# Fitting a minibinder to a MarR family regulator

A protein surface that mixes exposed hydrophobic groups with charged side chains poses a chemical problem: a binder must cover the greasy parts without stripping water from charges that it cannot pair. The target here, a MarR family transcriptional regulator from Planococcaceae, presented such a surface to a 73-residue minibinder.

Target sequence: MENLLFHEIHQKSRLAIKEVNEVLKGYELYSAQWSILFCLKQFGPMTQKEIWQYLNVEAPTVTRTVSKLEESGWAERKEGGDKRQRIVCLTAKAESKVAEIEERVTAIENGMLSYLGREEQQQLKALLKKIHSAERTEKDVTND

Starting binder: SLERRVEETIRRTKRLLIRQYIGPDIEDIRSVIRAIEAFLRDPRVSPEDRKLLRRLLAGAREYLEDAEAEAAQ

Predicted structure:
């Protein structure tokens, strides 16, 4: 009630998702799919555990979303060196389209940030990175 | 082998960057940066690993800058 900071965070997140989804309609994608594609661009091949840990979403949601991306030809699963963890990769056909989408999404995001100066954007990012779960420990991350 | 050491460095770097919280051990970040830089100077590193290592290096350097700014408060 008196601390509305997270209310503002949720409202801005929903606004950003709405704006990005308008761009994504032209690619028959939605924001949750784009989040996974962006991870794969940034980090290269990832296990599904790495994906749901990075995105802070539930593992079954990642499984369903990866399956849809496979069906539509954006992603594929490969057997990695660790036989228990399948690796999700961008398809070769998807790589150039992901780069194109990233440019358009970045333009939308820059527009939403246009009332903030460069220093304010850097400060906001740093402050958001200080927010984390007290229960999130290194044991969960190191357990591969 | 070189390939195994590169793979281990990639895994370490991903773990540091995927956590998404500020204030990681600065020495851990510096350690992966030094390892990546060394591998990028090694011509035996595959083109695929080289591309991924360059992306991870950029992310790790940004993370180091953020971590150093936090420590300097």
């Amino acid at each position: 009630m008196e601390n509305l900071l997270f209310h503002e965070i949720h409202q801005k997140s929903r606004l950003a998702i709405k704006e990005v989804n308008e761009v994504l309609k032209g690619y028959e994608l939605y924001s949750a799919q784009w989040s996974i594609l962006f991870c794969l661009k940034q980090f290269g091949p990832m296990t599904q555990k790495e994906i749901w840990q990075y995105l802070n979403v539930e593992a079954p949601t990642v499984t369903r979303t990866v399956s849809k991306l496979e069906e539509s030809g954006w992603a594929e699963r490969k057997e990695g060196g660790d036989k228990r963890q399948r690796i999700v990769c961008l398809t070769a056909k998807a790589e150039s389209k992901v780069a194109e989408i990233e440019e358009r999404v970045t333009a939308i995001e820059n527009g939403m940030l246009s009332y903030l100066g460069r220093e304010e954007q850097q400060q906001l990012k740093a402050l958001l990175k200080k927010i984390h779960s007290a229960e999130r420990t290194e044991k969960d991350v190191t357990n591969d | 082998s070189l390939e195994r050491r590169v793979e281990e460095t990639i895994r370490r770097t991903k773990r540091l960057l995927i956590r998404q919280y500020i204030g990681p051990d600065i020495e851990d970040i510096r350690s992966v940066i030094r390892a990546i830089e060394a591998f990028l100077r090694d011509p035996r590193v595959s083109p695929e690993d080289r591309k991924l290592l360059r992306r991870l290096l950029a992310g790790a350097r940004e993370y180091l800058e953020d971590a150093e700014a936090e420590a300097a408060q």

All structures and outcomes below were computed predictions, and none was measured in a laboratory. Each mutant was made from, and compared with, the reference, meaning the best design up to that point. Residues belong to the binder unless marked as the target's.

## The surface around target Phe43 and the binder's loop

The first mutant combined Leu17Pro, Ile22Tyr and Gln73Arg. Leu17, in helix 1, lay against target Phe43. Ile22, in the following loop, touched target Lys129 and shared a backbone hydrogen bond with it, while the terminal Gln73 hydrogen-bonded to target Lys130. Predicted binding was reduced, and the binder could not be placed reliably. Proline lacks the amide hydrogen that a helix needs, making it a plausible but unproven cause.

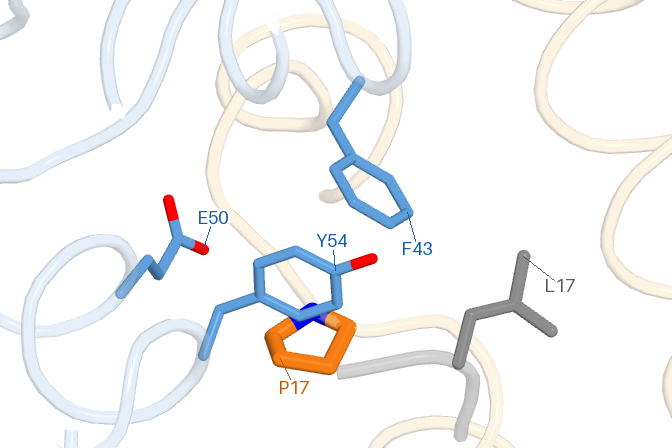
Leu17Pro, overlaid on the earlier pose, with the old side chain in gray, the new one in orange, and target Phe43, Glu50 and Tyr54 in blue. Dashes in these pictures mark polar contacts in a single prediction; a bond that most other predictions lack is treated as absent in the text.

Gly59Met and Tyr63His changed helix 3, where Gly59 had no steady partner and Tyr63 only grazed target Lys129. This mutant was predicted to bind better and became the reference. Met59 rested against target Gln42 and Phe43, Ile18 also reached that phenylalanine, and His63 remained marginal. Methionine probably added hydrophobic cover and steadied the helix, although the two swaps were not tested apart.

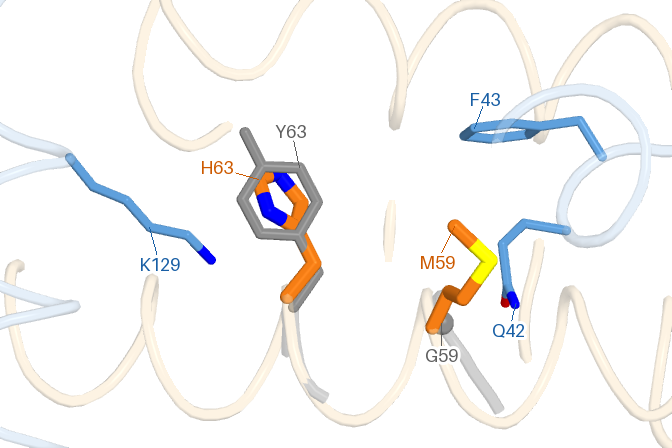
Gly59Met and Tyr63His with target Gln42, Phe43 and Lys129.

Ile22Pro and Pro24Ala moved a proline within the loop. Ile22 now only brushed target Val141, and Pro24 had no lasting contact. Predicted binding was essentially unchanged, so the reference stayed. Pro22 skimmed target Lys129 and Lys130, apparently trading one marginal contact for others.

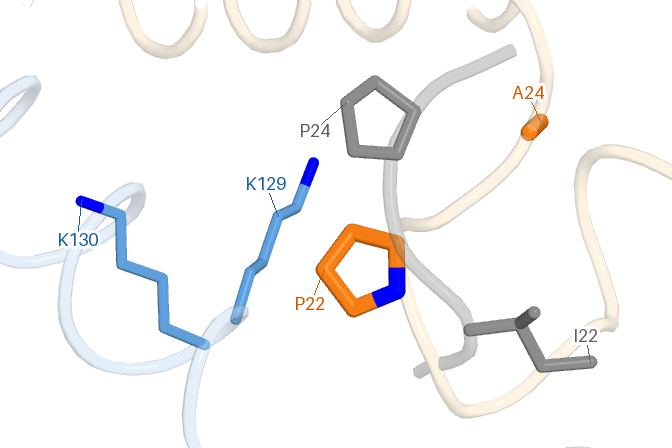
Ile22Pro and Pro24Ala with target Lys129 and Lys130, the old binder overlaid on the new pose.

Lys14Arg and Leu52Ala altered two residues that leaned on target Phe43, from helices 1 and 3 respectively. Lys14 also hydrogen-bonded to the backbone of target Phe43 and Pro45. The pair was expected to reduce affinity greatly, and no dependable pose emerged. Alanine may have left the ring uncovered, or arginine may have fitted poorly.

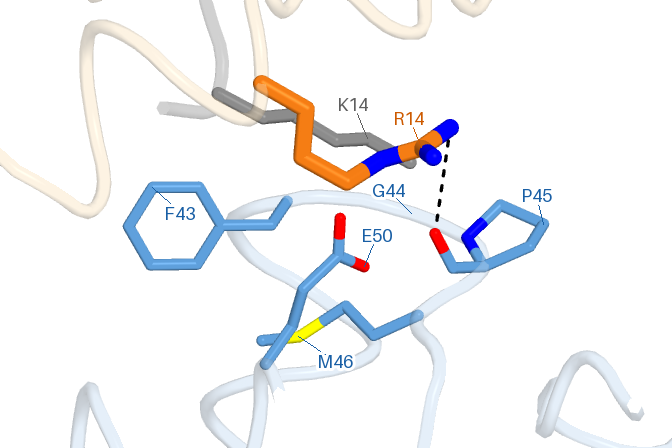
Lys14Arg with target Phe43, Gly44, Pro45, Met46 and Glu50.

Ile22Arg and Pro24Ala revisited the loosely engaged loop positions, together with Glu70Ala in helix 3, where the glutamate touched target Lys130. Predicted binding stayed about the same, and the swaps were not kept. Arg22 settled against target Lys130 and His132, while Ala70 made no steady contact. A gain may have offset a loss, or neither mattered much.

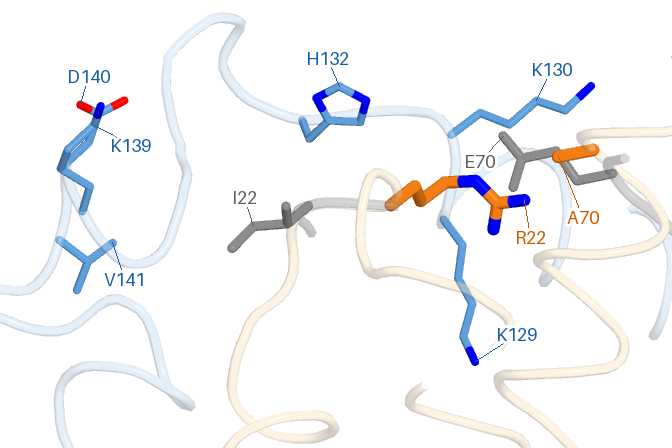
Ile22Arg and Glu70Ala with target residues including Lys130, His132 and Val141.

Arg19Val and Gln73Phe replaced polar residues in the loop and at the chain's end, neither of which had a steady target partner in this reference. The mutant was predicted to bind far worse, with no trustworthy placement. The contacts did not explain this result.

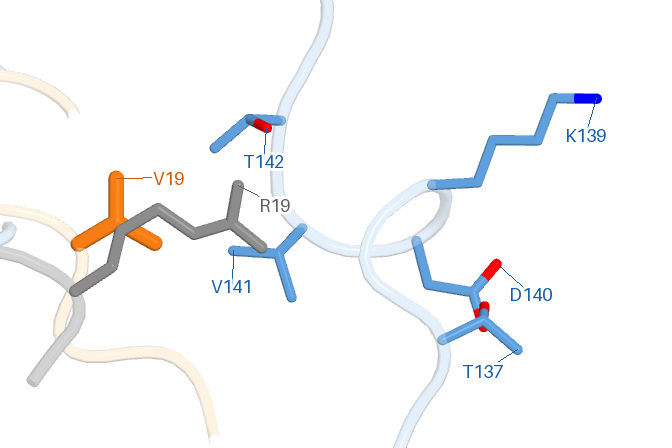
Arg19Val with target Thr137, Lys139, Asp140, Val141 and Thr142.

Ile18Glu, Asp25Lys and Glu62Trp came together. Ile18, in helix 1, nestled among target Phe43, Glu50, Gln53 and Tyr54; Asp25, in the loop, had no steady partner; and Glu62, in helix 3, formed a salt bridge with target Lys125. Predicted binding was sharply reduced, and the pose became uncertain. A carboxylate between aromatic rings and another glutamate would be costly, though losing the salt bridge or reversing the loop charge could also have contributed.

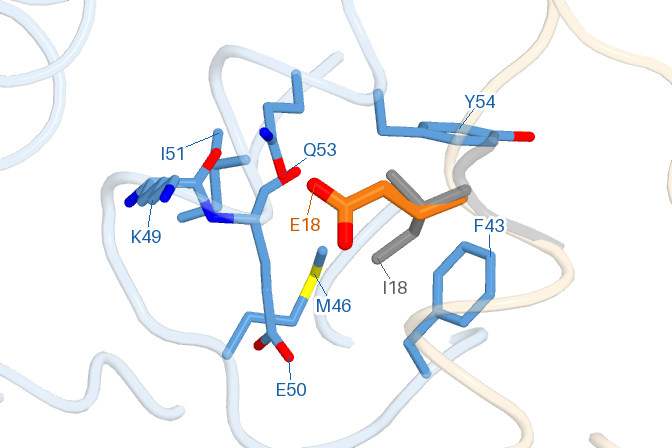
Ile18Glu, overlaid on the earlier pose, with target residues including Phe43, Glu50, Gln53 and Tyr54.

## The target helix around Ala126 and the neighboring contacts

Ile22Pro returned alongside Ala69Trp. Ile22 still just brushed target Val141, and Ala69, late in helix 3, had no regular contact. Predicted binding was improved, and both swaps were carried forward. Trp69 lay across target Glu119, Gln122 and Gln123, hydrogen-bonding to the first two. Ile18, Asp66 and Glu70 also gained packing against target Met46, Lys125 and Ala126, respectively. Pro22 had no steady partner and had brought no gain when paired with Pro24Ala, so the broad indole ring was the likelier contributor.

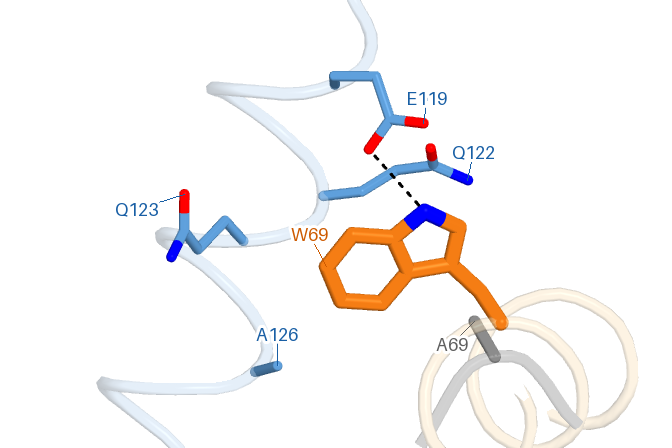
Ala69Trp with target Glu119, Gln122, Gln123 and Ala126, the old binder overlaid on the new pose.

Asp66Ser and Glu70Leu replaced two acids in helix 3. Asp66 formed salt bridges with target Lys125 and Lys129, and Glu70 touched target Ala126. The pair was expected to enhance affinity and entered the reference. Both new residues met target Ala126, Leu70 also reached target Lys130, and Trp69 exchanged target Glu119 for Leu127. An alanine methyl group and the hydrocarbon stem of a lysine plausibly suited uncharged neighbors well enough to outweigh the lost salt bridges.

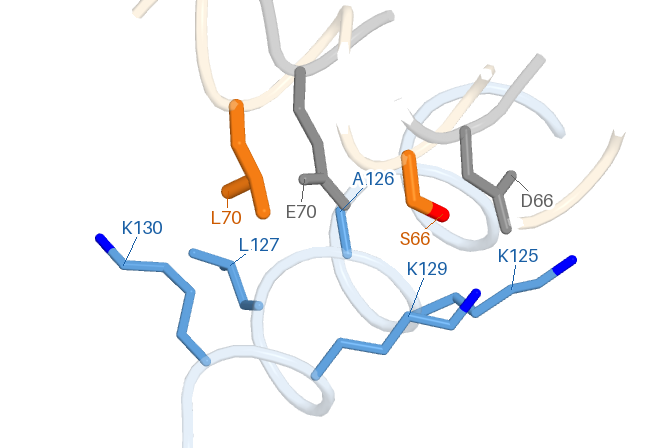
Asp66Ser and Glu70Leu with target Lys125, Ala126, Leu127, Lys129 and Lys130.

Ile18Trp, Tyr21Asn and Leu56Thr spanned both helices and the loop. Ile18 contacted target Phe43, Glu50 and Tyr54, Tyr21 met target His132, and Leu56 covered part of target Phe43. The mutant was predicted to bind much worse, and its position was unresolved. Tryptophan may have crowded its site while the smaller polar residues gave up packing, but these effects could not be separated.

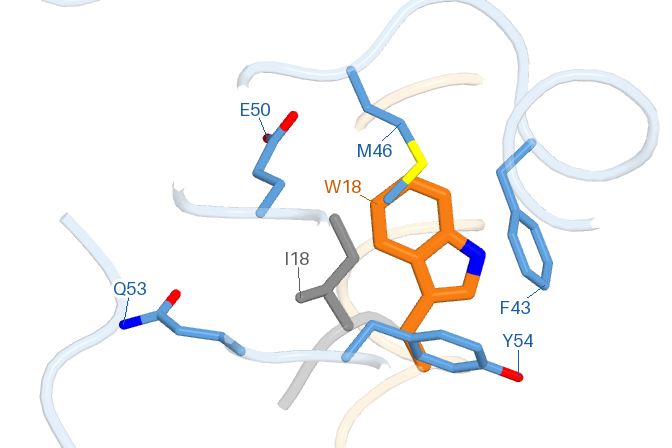
Ile18Trp with target Phe43, Met46, Glu50, Gln53 and Tyr54.

Leu17Met was paired with Trp69Ser. Leu17 touched target Phe43, and Trp69 covered target Gln123, Ala126 and Leu127. Predicted binding was reduced. Met17 preserved the phenylalanine contact, whereas Ser69 held no steady contact, which pointed to the missing ring as the more likely cause.

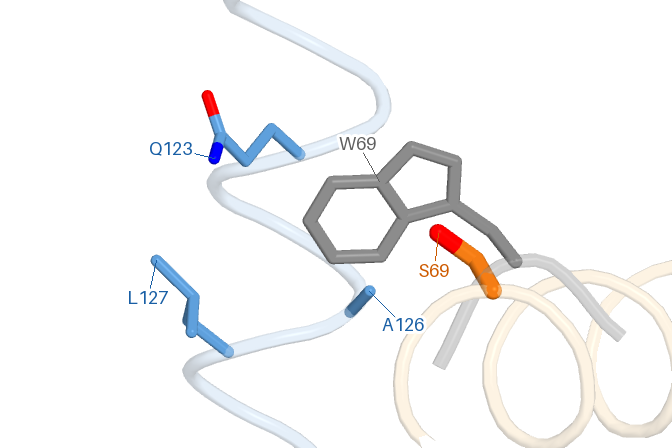
Trp69Ser with target Gln123, Ala126 and Leu127.

Tyr21Gln and Glu62Arg changed the ring beside target His132 and the acid paired with target Lys125. These swaps were expected to reduce affinity. Gln21 hardly reached the histidine, and Arg62 put a positive charge near the lysine. Contacts appeared elsewhere, including Pro22 against target His132 and a hydrogen bond from His63 to target Lys129, but apparently did not make up for the repulsion and lost aromatic packing.

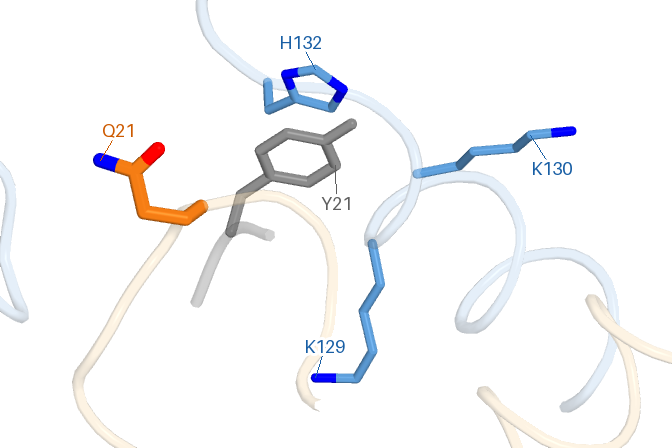
Tyr21Gln with target Lys129, Lys130 and His132.

## The region of target Glu50 and the far end of helix 3

Arg11Glu, Glu48Lys and Lys51Glu reversed three charges. Arg11 in helix 1 and Glu48 in helix 3 had no steady partners, and Lys51 only grazed target Glu95. The mutant was predicted to bind better and became the reference. Lys48 and Glu51 made no lasting contact, and Glu11 actually sat near the like charge of target Glu50. Farther away, Glu65 gained contact with target Gln122, and Ser66 with target Lys129. The swapped residues' own contacts offered no explanation.

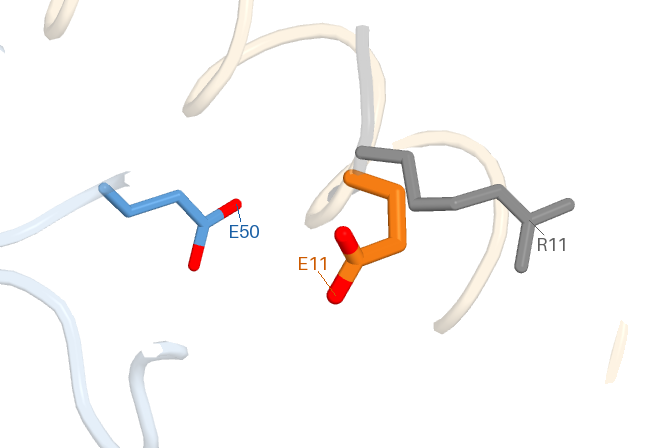
Arg11Glu with target Glu50.

Lys14Arg and Ile18Leu kept each residue's chemical class. Lys14 touched target Phe43 and hydrogen-bonded to the backbone of target Pro45, while Ile18 met target Phe43, Met46, Glu50 and Tyr54. Predicted binding was reduced. Yet Leu18 retained the same neighbors, and Arg14 made backbone hydrogen bonds and a salt bridge to target Glu50. Packing was lost between position 14 and target Phe43, and between Tyr21 and target Glu135, so precise shape may have mattered more than added polar bonds.

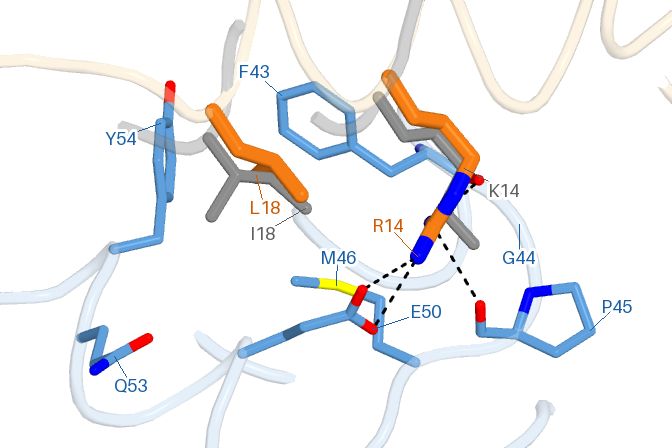
Lys14Arg and Ile18Leu with target residues including Phe43, Pro45, Glu50 and Tyr54.

Glu62Ala, Glu65Asp and Trp69Tyr all lay in helix 3. Glu62 touched target Lys125 and now paired with target Lys129, Glu65 met target Gln122, and Trp69 covered target Gln123, Ala126 and Leu127. This mutant was predicted to bind worse. Ala62 and Asp65 kept only glancing contacts. Tyr69 hydrogen-bonded to target Glu119 and lay along target Gln122, Gln123 and Ala126, but missed Leu127. Shorter reach and the lost salt bridge were both plausible causes.

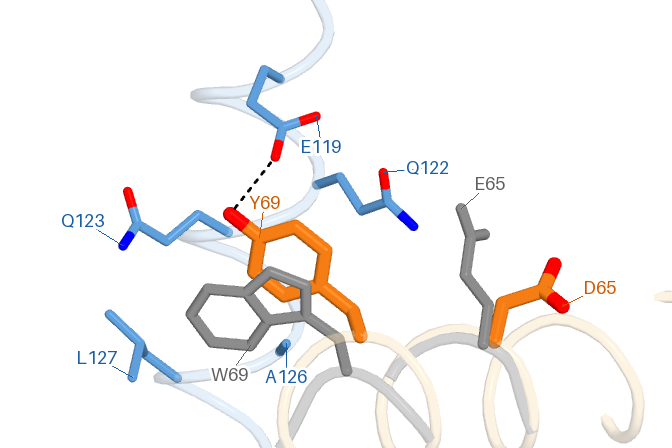
Trp69Tyr and Glu65Asp with target Glu119, Gln122, Gln123, Ala126 and Leu127.

Trp69Tyr was also combined with Glu11Asp and Ile18Val. Glu11 sat near target Glu50, and Ile18 and Trp69 had the partners just described. The combination was expected to reduce affinity severely. Asp11 had no steady contact, Val18 kept target Phe43 and Tyr54 but lost Met46 and Glu50, and Tyr69 touched only target Gln123. Thinning the packing on both patches at once probably accounted for the large drop.

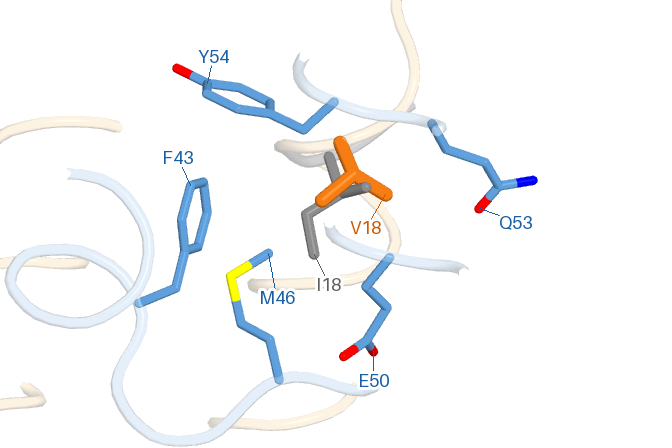
Ile18Val with target Phe43, Met46, Glu50, Gln53 and Tyr54.

## The rim at target Lys41

Ile10Arg, Gln20Asn and Arg55Tyr changed helix 1, the loop and helix 3. Ile10 had no steady partner, Gln20 hydrogen-bonded to the backbone of target Tyr54, and Arg55 lay against target Gln42 and the similarly charged Lys41. Predicted binding was improved, and all three swaps were kept. Arg10 hydrogen-bonded to the backbone of target Phe43 and Pro45, while Asn20 only skimmed target Tyr54. Tyr55 retained the arginine's neighbors and hydrogen-bonded to target Glu102, and Glu51 formed a salt bridge with target Lys41. Relief of repulsion and the new polar bonds may both have helped.

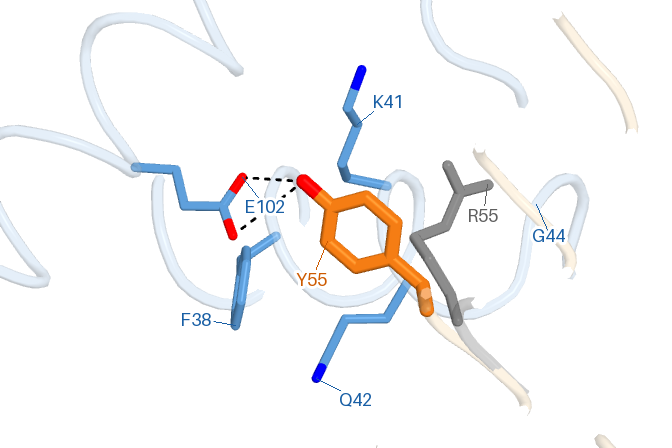
Arg55Tyr with target Phe38, Lys41, Gln42, Gly44 and Glu102.

Glu51Lys and Tyr55Arg restored two starting residues, replacing the acid paired with target Lys41 and the ring against target Lys41, Gln42 and Glu102. The mutant was predicted to bind worse. Lys51 had no steady partner, and Arg55 again placed positive charge beside target Lys41. Because Arg10 and Asn20 remained, this showed that positions 51 and 55 mattered as a pair, probably in part through charge.

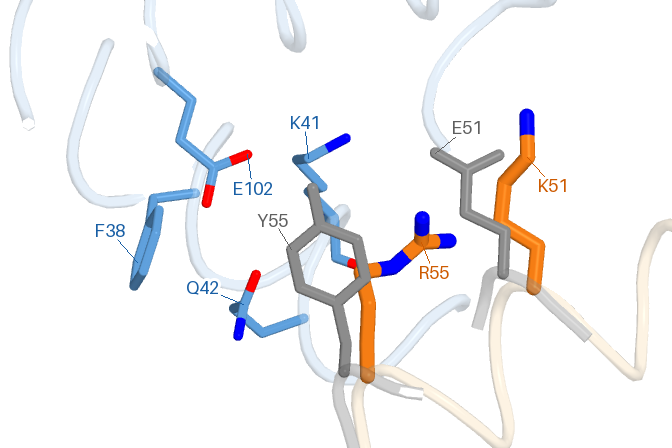
Tyr55Arg and Glu51Lys with target Phe38, Lys41, Gln42 and Glu102.

## The whole interface

The best design was the mutant that introduced Ile10Arg, Gln20Asn and Arg55Tyr. It also carried Arg11Glu, Ile22Pro, Glu48Lys, Lys51Glu, Gly59Met, Tyr63His, Asp66Ser, Ala69Trp and Glu70Leu. It was predicted to bind far better than the starting binder, and its interface was modelled with confidence.

Final binder: SLERRVEETRERTKRLLIRNYPGPDIEDIRSVIRAIEAFLRDPRVSPKDRELLRYLLAMAREHLESAEWLAAQ

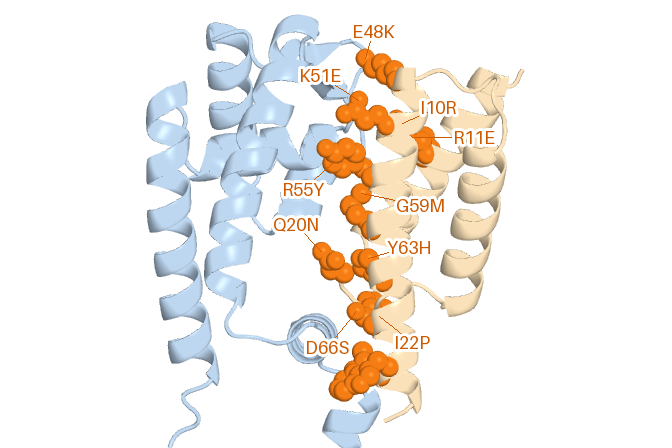
The final complex, with the target in pale blue, the binder in pale orange and side chains that differ from the start as orange spheres.

The predictions favored a binder that covered two patches. On the first, the hydrophobic Leu17, Leu52, Leu56 and Met59 surrounded target Phe43, and Ile18 fitted against target Met46, Glu50 and Tyr54. At the edges, Arg10 and Lys14 donated hydrogen bonds to the target's loop backbone, while an acid at position 51 and a neutral aromatic at 55 suited target Lys41.

On the second patch, they favored a large aromatic at 69, a small uncharged residue at 66 and a hydrophobic one at 70, all around target Ala126. Glu62 complemented target Lys125 and Lys129, and Tyr21 supplied a ring for target His132.

They disfavored mutants with positive charge at 55 or 62, proline at 17, arginine at 14, smaller side chains at 52, 56 or 69, or any tested replacement of Ile18. Since those swaps always came with others, each warning remained an inference from combinations.